Interviewer: The target is a DUF4352 domain-containing protein from Actinomadura: MTPPGQTSPGSSRPTPSPSLVENNGTLESPLSDFKASVLGVSWATTLTDPQNGTTKPKGRYLLVRLALRNITKHPTHPPAHLSLHTADASEYAPEWDQTFGQTVLVGRGKVNDLNPGARTTLVLVYDIPAGTKPKAVAELKL

The starting nanobody is: DVQLQASGGGSVQAGGSLRLSCVASQNNIDNYMFGWYRQVPGSQRERVALIWGDYRDYAGSVEGRFTISRDNAKNSIYLQMNNLKPEDSAVYYCRAFNDGFYWGQGTQVTVSS

Predicted starting complex, target first:
Amino acid sequence: MTPPGQTSPGSSRPTPSPSLVENNGTLESPLSDFKASVLGVSWATTLTDPQNGTTKPKGRYLLVRLALRNITKHPTHPPAHLSLHTADASEYAPEWDQTFGQTVLVGRGKVNDLNPGARTTLVLVYDIPAGTKPKAVAELKL
Amino acid sequence: DVQLQASGGGSVQAGGSLRLSCVASQNNIDNYMFGWYRQVPGSQRERVALIWGDYRDYAGSVEGRFTISRDNAKNSIYLQMNNLKPEDSAVYYCRAFNDGFYWGQGTQVTVSS
């Protein structure tokens, strides 16, 4: 049974998608299986990795470095529903090709078979308009 | 490492369907992220579908026509391709995202007008 999630502290503004996701019919935080913290946030105008080569975003790349530790008793993987929320109430999904290029190929982070207690650093990449102010990834304030 | 063998390619007329298969060499693939990619000679590989747990994502050019799925009992990932178009002709590859990076052997899909 999936643990119940916590609703993010209230925004009074409508958003296109909530920070919670449905999991087996239960709304929960995508980070409920993890101890998670933001290690850092940075911007880039291009990104390079051995698989994708050098890529350019439509806007600017935002990189969010996220430390994760699996706190369950089962092997797992980082959650896919790690939406970025911005000050204008927009929501962005990760750019997964660049995220995995930066996480696995550049950063050597592990994204599969995270055993109980295992740690990884995930480098989430988002492509967002210039001038946009990032606020949170899922429930984690930036 | 997960080793992958893609199969199921072939020739089909436009509007037709094909189902590609990718068999993994090890069990318990629920926790793995898989992608289907395609490549036309002279171009970079393009990711057309991604599956990760319950999450699925598609390239805009194939959304609504292609479906990625997983069968854990058979250690297999599938790409159902419907309403095929000549521009879908390519070598298709499957890829697991683990600690390494492997493309494996691709399977040719040829869609004729």
């Amino acid at each position: 049974m999936t643990p119940p999630g916590q609703t993010s502290p209230g925004s009074s503004r409508p958003t296109p998608s909530p920070s919670l996701v449905e999991n087996n019919g239960t709304l929960e935080s995508p980070l409920s299986d993890f101890k998670a913290s933001v290690l850092g946030v940075s911007w880039a105008t291009t990104l390079t990795d051995p698989q994708n080569g050098t890529t350019k975003p439509k806007g600017r790349y935002l990189l969010v470095r996220l430390a994760l530790r699996n706190i369950t008793k089962h092997p797992t993987h980082p959650p896919a529903h790690l939406s970025l929320h911005t000050a204008d109430a927009s929501e962005y999904a990760p750019e997964w090709d660049q995220t995995f290029g930066q996480t696995v190929l550049v950063g050597r982070g592990k994204v599969n078979d995270l055993n109980p207690g295992a740690r990884t650093t995930l480098v989430l990449v988002y492509d967002i308009p210039a001038g946009t102010k990032p606020k949170a990834v899922a429930e984690l304030k930036l | 490492d997960v080793q992958l063998q893609a199969s199921g390619g072939g020739s089909v007329q436009a509007g037709g369907s094909l189902r590609l298969s990718c068999v993994a060499s090890q069990n318990n693939i629920d926790n793995y992220m898989f992608g289907w990619y395609r490549q036309v000679p002279g171009s970079q590989r393009e990711r057309v579908a991604l599956i990760w747990g319950d999450y699925r994502d598609y390239a805009g050019s194939v959304e609504g026509r292609f479906t990625i799925s997983r069968d854990n009992a058979k250690n297999s990932i599938y790409l159902q391709m419907n309403n095929l178009k000549p521009e879908d002709s390519a070598v298709y590859y499957c890829r697991a995202f683990n600690d390494g990076f492997y493309w494996g052997q691709g399977t040719q899909v040829t869609v004729s007008s």

Designer: Every structure and outcome here is a computed prediction, not a laboratory measurement.

Interviewer: Numbering each chain sequentially, the binder's D57 in CDR2 has no stable contact with the target. Does D57E make the association less stable?

Designer: No, it is predicted to become more stable, so this variant becomes our template. E57 just grazes the target's W96. Glutamate keeps the charge and adds reach, but so faint a contact hardly explains the gain.

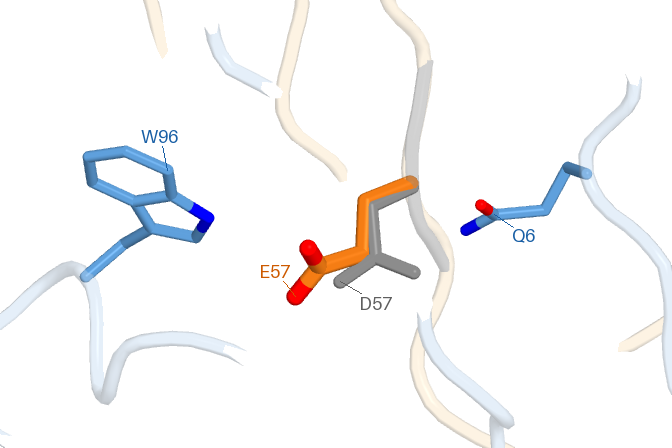
D57E near the target's Q6 and W96, with the old side chain gray, the new one orange and target residues blue. Dashes in these pictures mark polar contacts in a single prediction; the text counts only contacts that most of the models share.

Interviewer: N28 in CDR1 brushes the target's D113, and F101 in CDR3 rests against its Q51 and L105. Tell me whether N28T with F101R affects binding.

Designer: It seems to: predicted binding weakens sharply, with no reliable placement of the binder. A charge may suit the target's L105 poorly, though either substitution could be responsible.

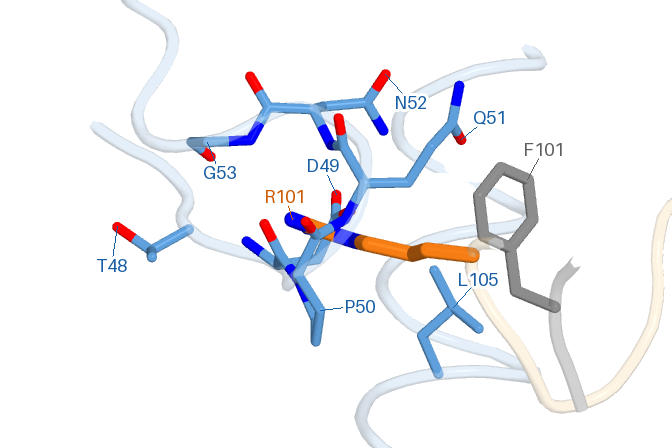
F101R overlaid on the template's pose, near the target's Q51, N52 and L105.

Interviewer: W52 in CDR2 hydrogen-bonds to the target's H77 and lies against H77, P78, A80, W96 and F100. N98 in CDR3 skims the target's V104 and N112. Would W52V with N98V hurt the binder's grip?

Designer: No, binding should hold about steady, and the template stays. V52 keeps only the target's A80, and V98 has no lasting contact. The binder shifts: its R95 leaves the target's Q51, while its F101 gains a backbone hydrogen bond to Q51 and contacts with N52 and D97. These may offset the lost ring.

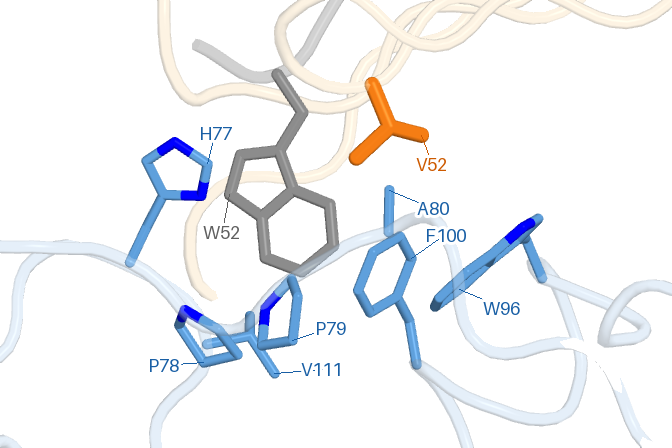
W52V beside the target's H77, P78, A80, W96 and F100.

Interviewer: D99 in CDR3 only grazes the target's V104. Predict the outcome of D99N on complex formation.

Designer: It is predicted to be disfavoured. N99 grazes the same residue, so contacts don't explain it. Asparagine keeps the shape but drops the negative charge, which may matter near the target's R108 and K110.

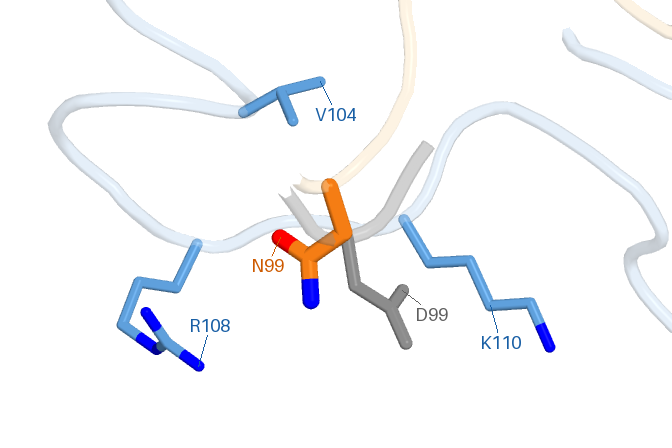
D99N with the target's V104, R108 and K110.

Interviewer: D54 in CDR2 brushes the target's P3, and the template still has D99 by the target's V104. Is binding preserved, improved or reduced following D54T with D99F?

Designer: Greatly reduced in the prediction, which settles on no trustworthy pose. Losing the charge at 99 may contribute again, but both aspartates go at once.

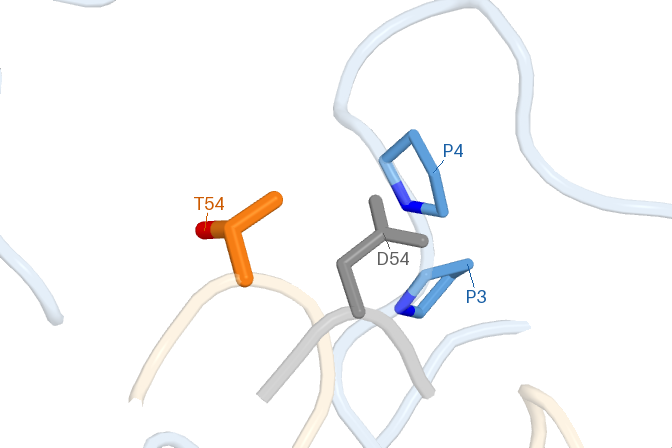
D54T near the target's P3 and P4.

Interviewer: W52 covers the target's patch around H77 and W96, while R56, also in CDR2, has no regular partner. Does W52N with R56T make a weaker binder?

Designer: Yes, far weaker, as modelled. N52 still hydrogen-bonds to the target's H77 and touches A80, while T56 stays unengaged. The binder moves, and its M33 loses the target's F100. Keeping that hydrogen bond is apparently not enough, and a polar amide may suit this largely nonpolar patch poorly. R56T could also contribute.

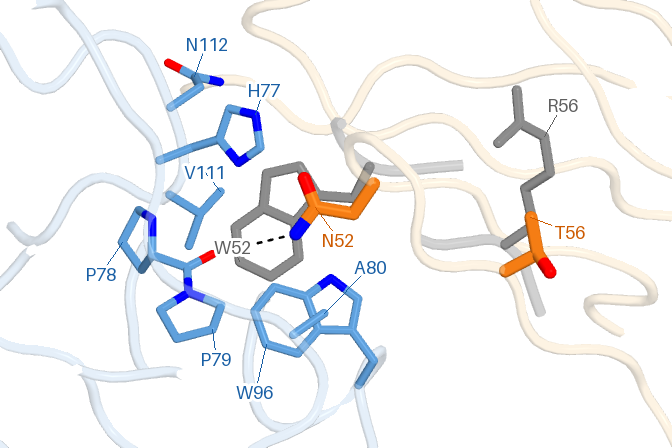
W52N and R56T, with the target's H77, P78, A80 and W96.

Interviewer: Y55 in CDR2 sits against the target's A80 and H81. F97 in CDR3 meets the target's F100, and its backbone hydrogen-bonds to N112. Does Y55R with F97P destabilize the association?

Designer: Yes, severely in the prediction, leaving no dependable pose. Both aromatic rings disappear, and proline restricts the loop and lacks a backbone NH. Their effects can't be separated here.

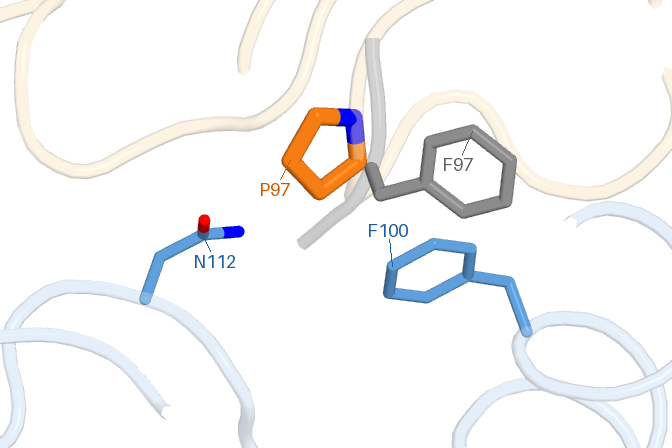
F97P superimposed on the template's pose, beside the target's F100 and N112.

Interviewer: In CDR3, R95 leans on and hydrogen-bonds to the target's Q51, while G100 skims its L105. Tell me whether R95N with G100L affects binding.

Designer: It seems to: expected binding falls steeply, and the binder can't be placed with confidence. Asparagine lacks arginine's reach and charge, while leucine may crowd a loop that needs glycine's flexibility. Either could matter.

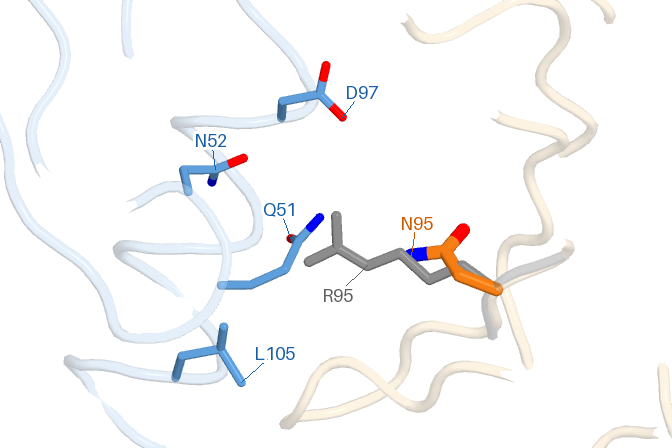
R95N laid onto the template's pose, near the target's Q51, N52 and D97.

Interviewer: Y55 contacts the target's A80 and H81, and R56 holds nothing steadily. Would Y55R with R56M hurt the grip?

Designer: Yes, predicted binding is much weaker, with no convincing pose. Y55R recurs with a different partner, which casts suspicion on losing the tyrosine without isolating it.

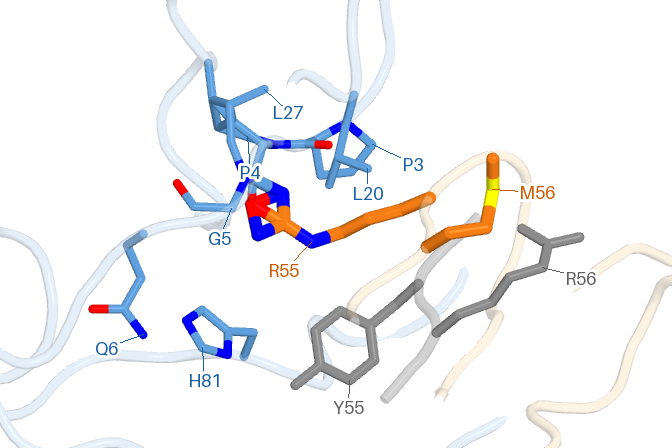
Y55R and R56M, with the target's P3, Q6, L20 and H81.

Interviewer: The binder's F101 lies against the target's Q51 and L105. Predict the outcome of F101E alone.

Designer: Complex formation is predicted to be strongly disfavoured, and no clear pose emerges. Together with the earlier arginine variant, this suggests the site prefers a hydrophobic ring to a charge of either sign.

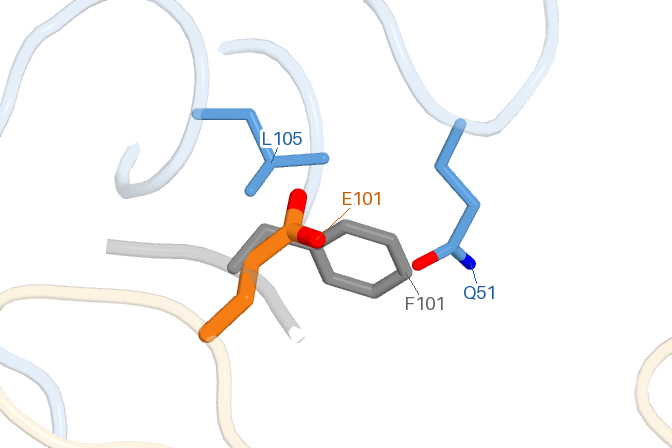
F101E beside the target's Q51 and L105.

Interviewer: N28 lightly contacts the target's D113, and G53 in CDR2 grazes its H77. How does binding fare following N28F with G53K?

Designer: It is heavily reduced in the prediction, and the placement is uncertain. Lysine may not fit where glycine approaches the target's H77, but N28F could share the blame.

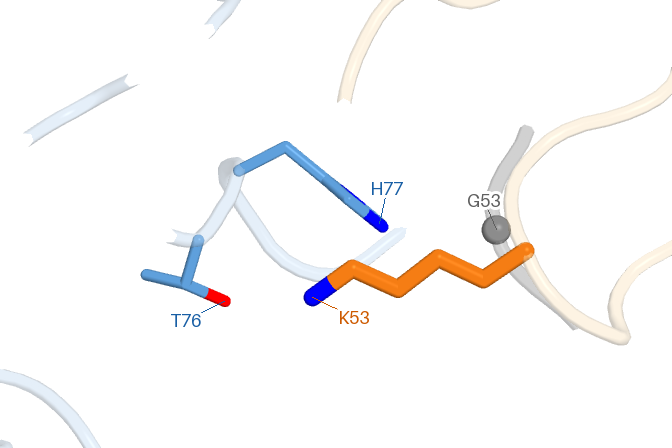
G53K overlaid on the template's pose, near the target's T76 and H77.

Interviewer: Back to Y55, against the target's A80 and H81. Does Y55H make a weaker binder?

Designer: Yes, it is predicted to be weaker. H55 keeps the target's A80 but loses H81. The binder shifts, so its M33 and W52 leave the target's F100 while its R95 arrives there. The smaller, more polar ring probably covers this surface less well.

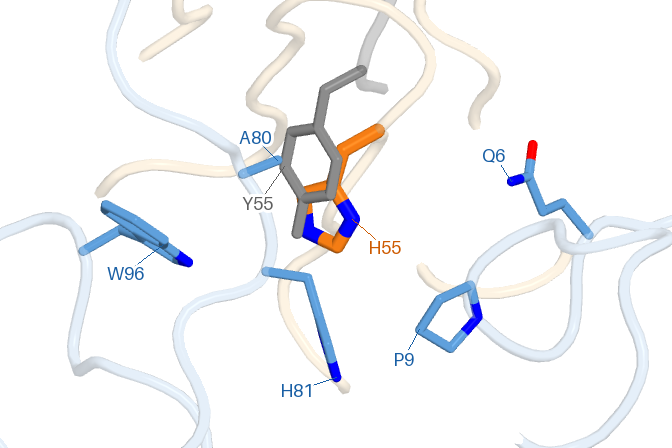
Y55H with the target's A80, H81 and W96.

Interviewer: W52 spans the target's H77, P78, A80, W96 and F100. Does W52G make the association less stable?

Designer: Yes, according to the prediction. G52 has no persistent contact, and the pose moves. The binder's N31 loses its hydrogen bond to the target's D113, M33 loses the target's F100 to R95, and Y55 loses A80. A side chain here seems to help seat its neighbours, although valine was tolerated alongside N98V.

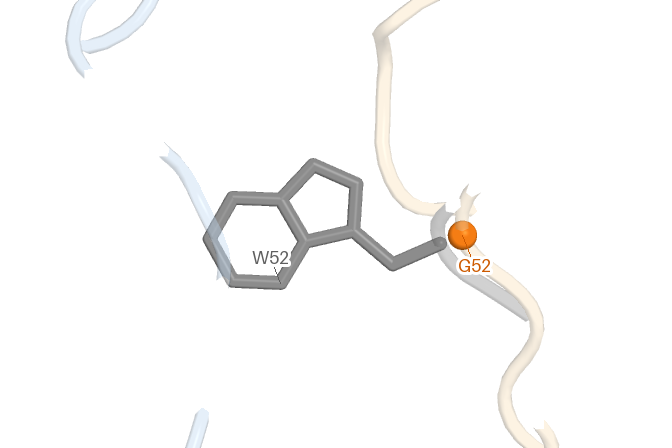
W52G with the old binder laid onto the new pose, and no target residue close enough to draw.

Interviewer: L50 in CDR2 rests on the target's W96. F97 contacts the target's F100, with that backbone hydrogen bond to N112. Tell me whether L50F with F97M affects binding.

Designer: It seems to: predicted binding improves, and both enter the template. F50 keeps the target's W96, and M97 keeps F100 without the hydrogen bond. In a shifted pose, the binder's F101 also reaches the target's F100, while Y32 leaves N112 and R95 leaves Q51. A broader ring and a flexible methionine may fit these helix aromatics better, though neither substitution can be credited alone.

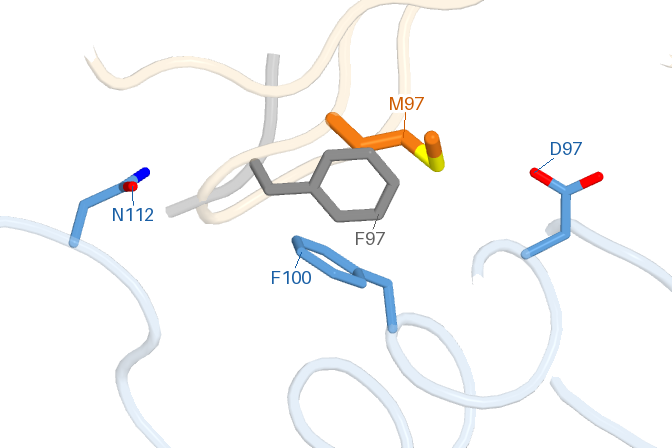
F97M beside the target's D97, F100 and N112.

Interviewer: In this template, Y55 touches the target's A80, H81 and W96. Would Y55D hurt the grip?

Designer: Yes, it is expected to weaken binding greatly. The pose shifts, and D55 keeps the target's A80 and H81, even hydrogen-bonding to the A80 backbone, but loses W96. That bond probably can't repay losing the ring and partly burying a charge.

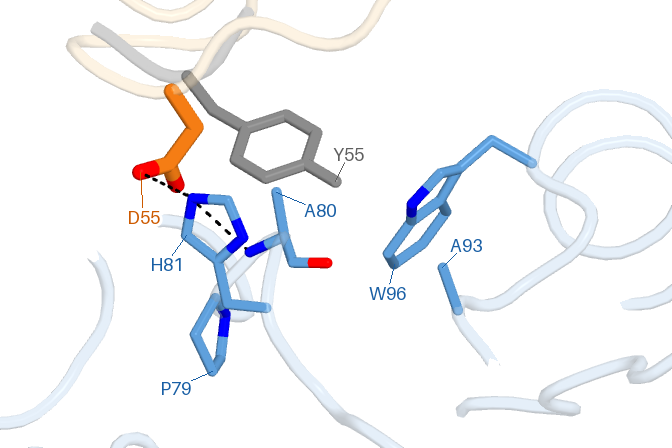
Y55D among the target's A80, H81 and W96.

Interviewer: N98 makes only glancing contact with the target's V104, V111 and N112. Predict the outcome of N98Y.

Designer: Complex formation is predicted to be favoured, and Y98 joins the template. It settles against the target's N112, while the binder's M33 and W52 gain V111. The ring likely supplies surface that asparagine lacked, drawing this target loop closer.

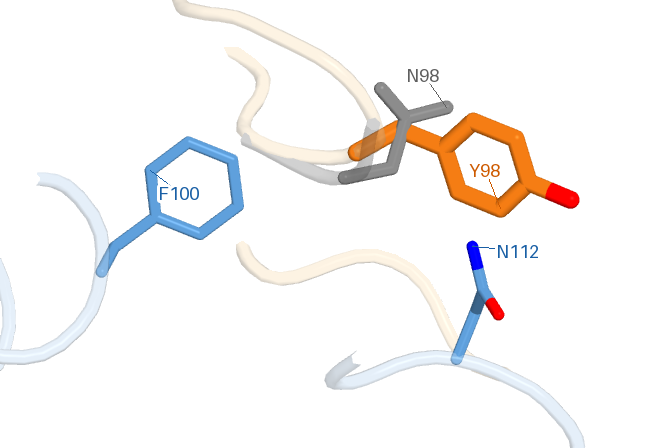
N98Y next to the target's F100 and N112.

Interviewer: D99 now skims the target's F100, V104 and L105. Is binding preserved, improved or reduced following D99P?

Designer: Sharply reduced, as computed. P99 only brushes the target's L105, and the binder moves. Its M97 gains the target's W96 and D97, but R95 loses a salt bridge to D97, Y98 loses N112, and F101 loses its backbone hydrogen bond to Q51. Proline probably reshapes CDR3, besides removing the charge.

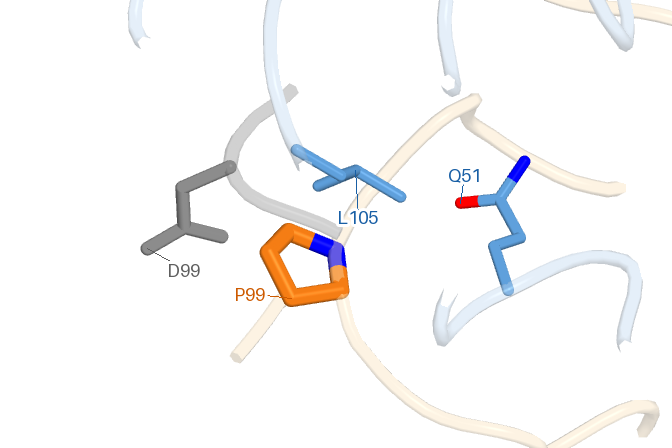
D99P near the target's Q51 and L105, with the old binder laid onto the new pose.

Interviewer: W52 now lies against the target's H77, P78, A80, W96 and V111, and Y55 against A80 and H81. Does W52F with Y55R make a weaker binder?

Designer: Yes, much weaker in the prediction. F52 loses the target's P78 and V111, and R55 loses A80, although R55 and the binder's D54 both gain hydrogen bonds to H81. These apparently don't replace the aromatic coverage, with each substitution's share unresolved.

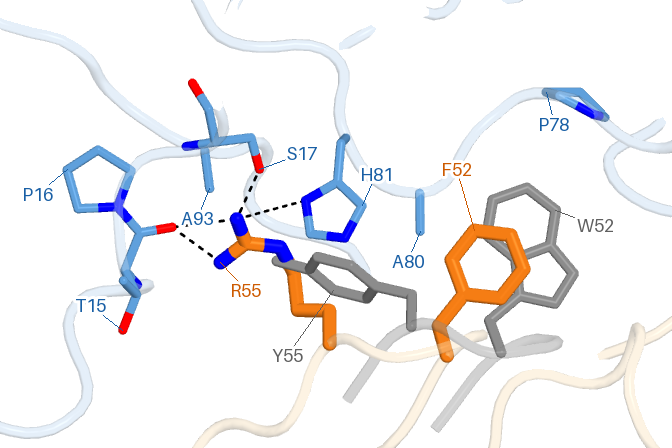
W52F and Y55R, with the target's P78, A80 and H81.

Interviewer: Which design comes out best?

Designer: The template carrying L50F, D57E, F97M and N98Y. It is predicted to bind far better than the start, with a confidently modelled interface: DVQLQASGGGSVQAGGSLRLSCVASQNNIDNYMFGWYRQVPGSQRERVAFIWGDYREYAGSVEGRFTISRDNAKNSIYLQMNNLKPEDSAVYYCRAMYDGFYWGQGTQVTVSS

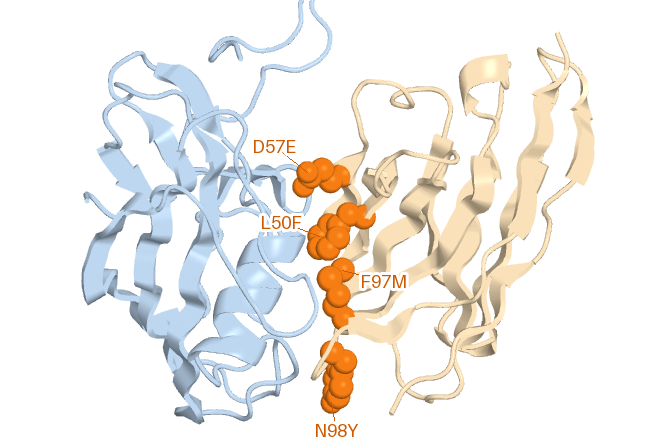
The final complex, with the target pale blue, the binder pale orange and side chains that differ from the start as orange spheres.

Interviewer: What does this target want from a binder?

Designer: The predictions favour hydrophobic coverage of its helical W96 and F100, supplied by the binder's M33, F50, M97 and F101. On the target's loops, they favour aromatics: W52 across H77, P78 and A80, Y55 against A80 and H81, Y98 at N112, and F101 between Q51 and the helical L105.

Polar contacts complete the modelled interface. The target's D97 takes salt bridges from the binder's R47 and R95 and a hydrogen bond from Y37, while its D113 hydrogen-bonds to the binder's N31. Glutamate at binder position 57 and aspartate at 99 are preferred despite little direct contact.

The predictions argue against charges at binder positions 55 and 101, a smaller ring at 55, glycine at 52 and proline at 99. Enlarging the binder's G53 or G100 also looks risky, though both changes came only in pairs. Above all, they disfavour trading an aromatic's broad contact for a new hydrogen bond.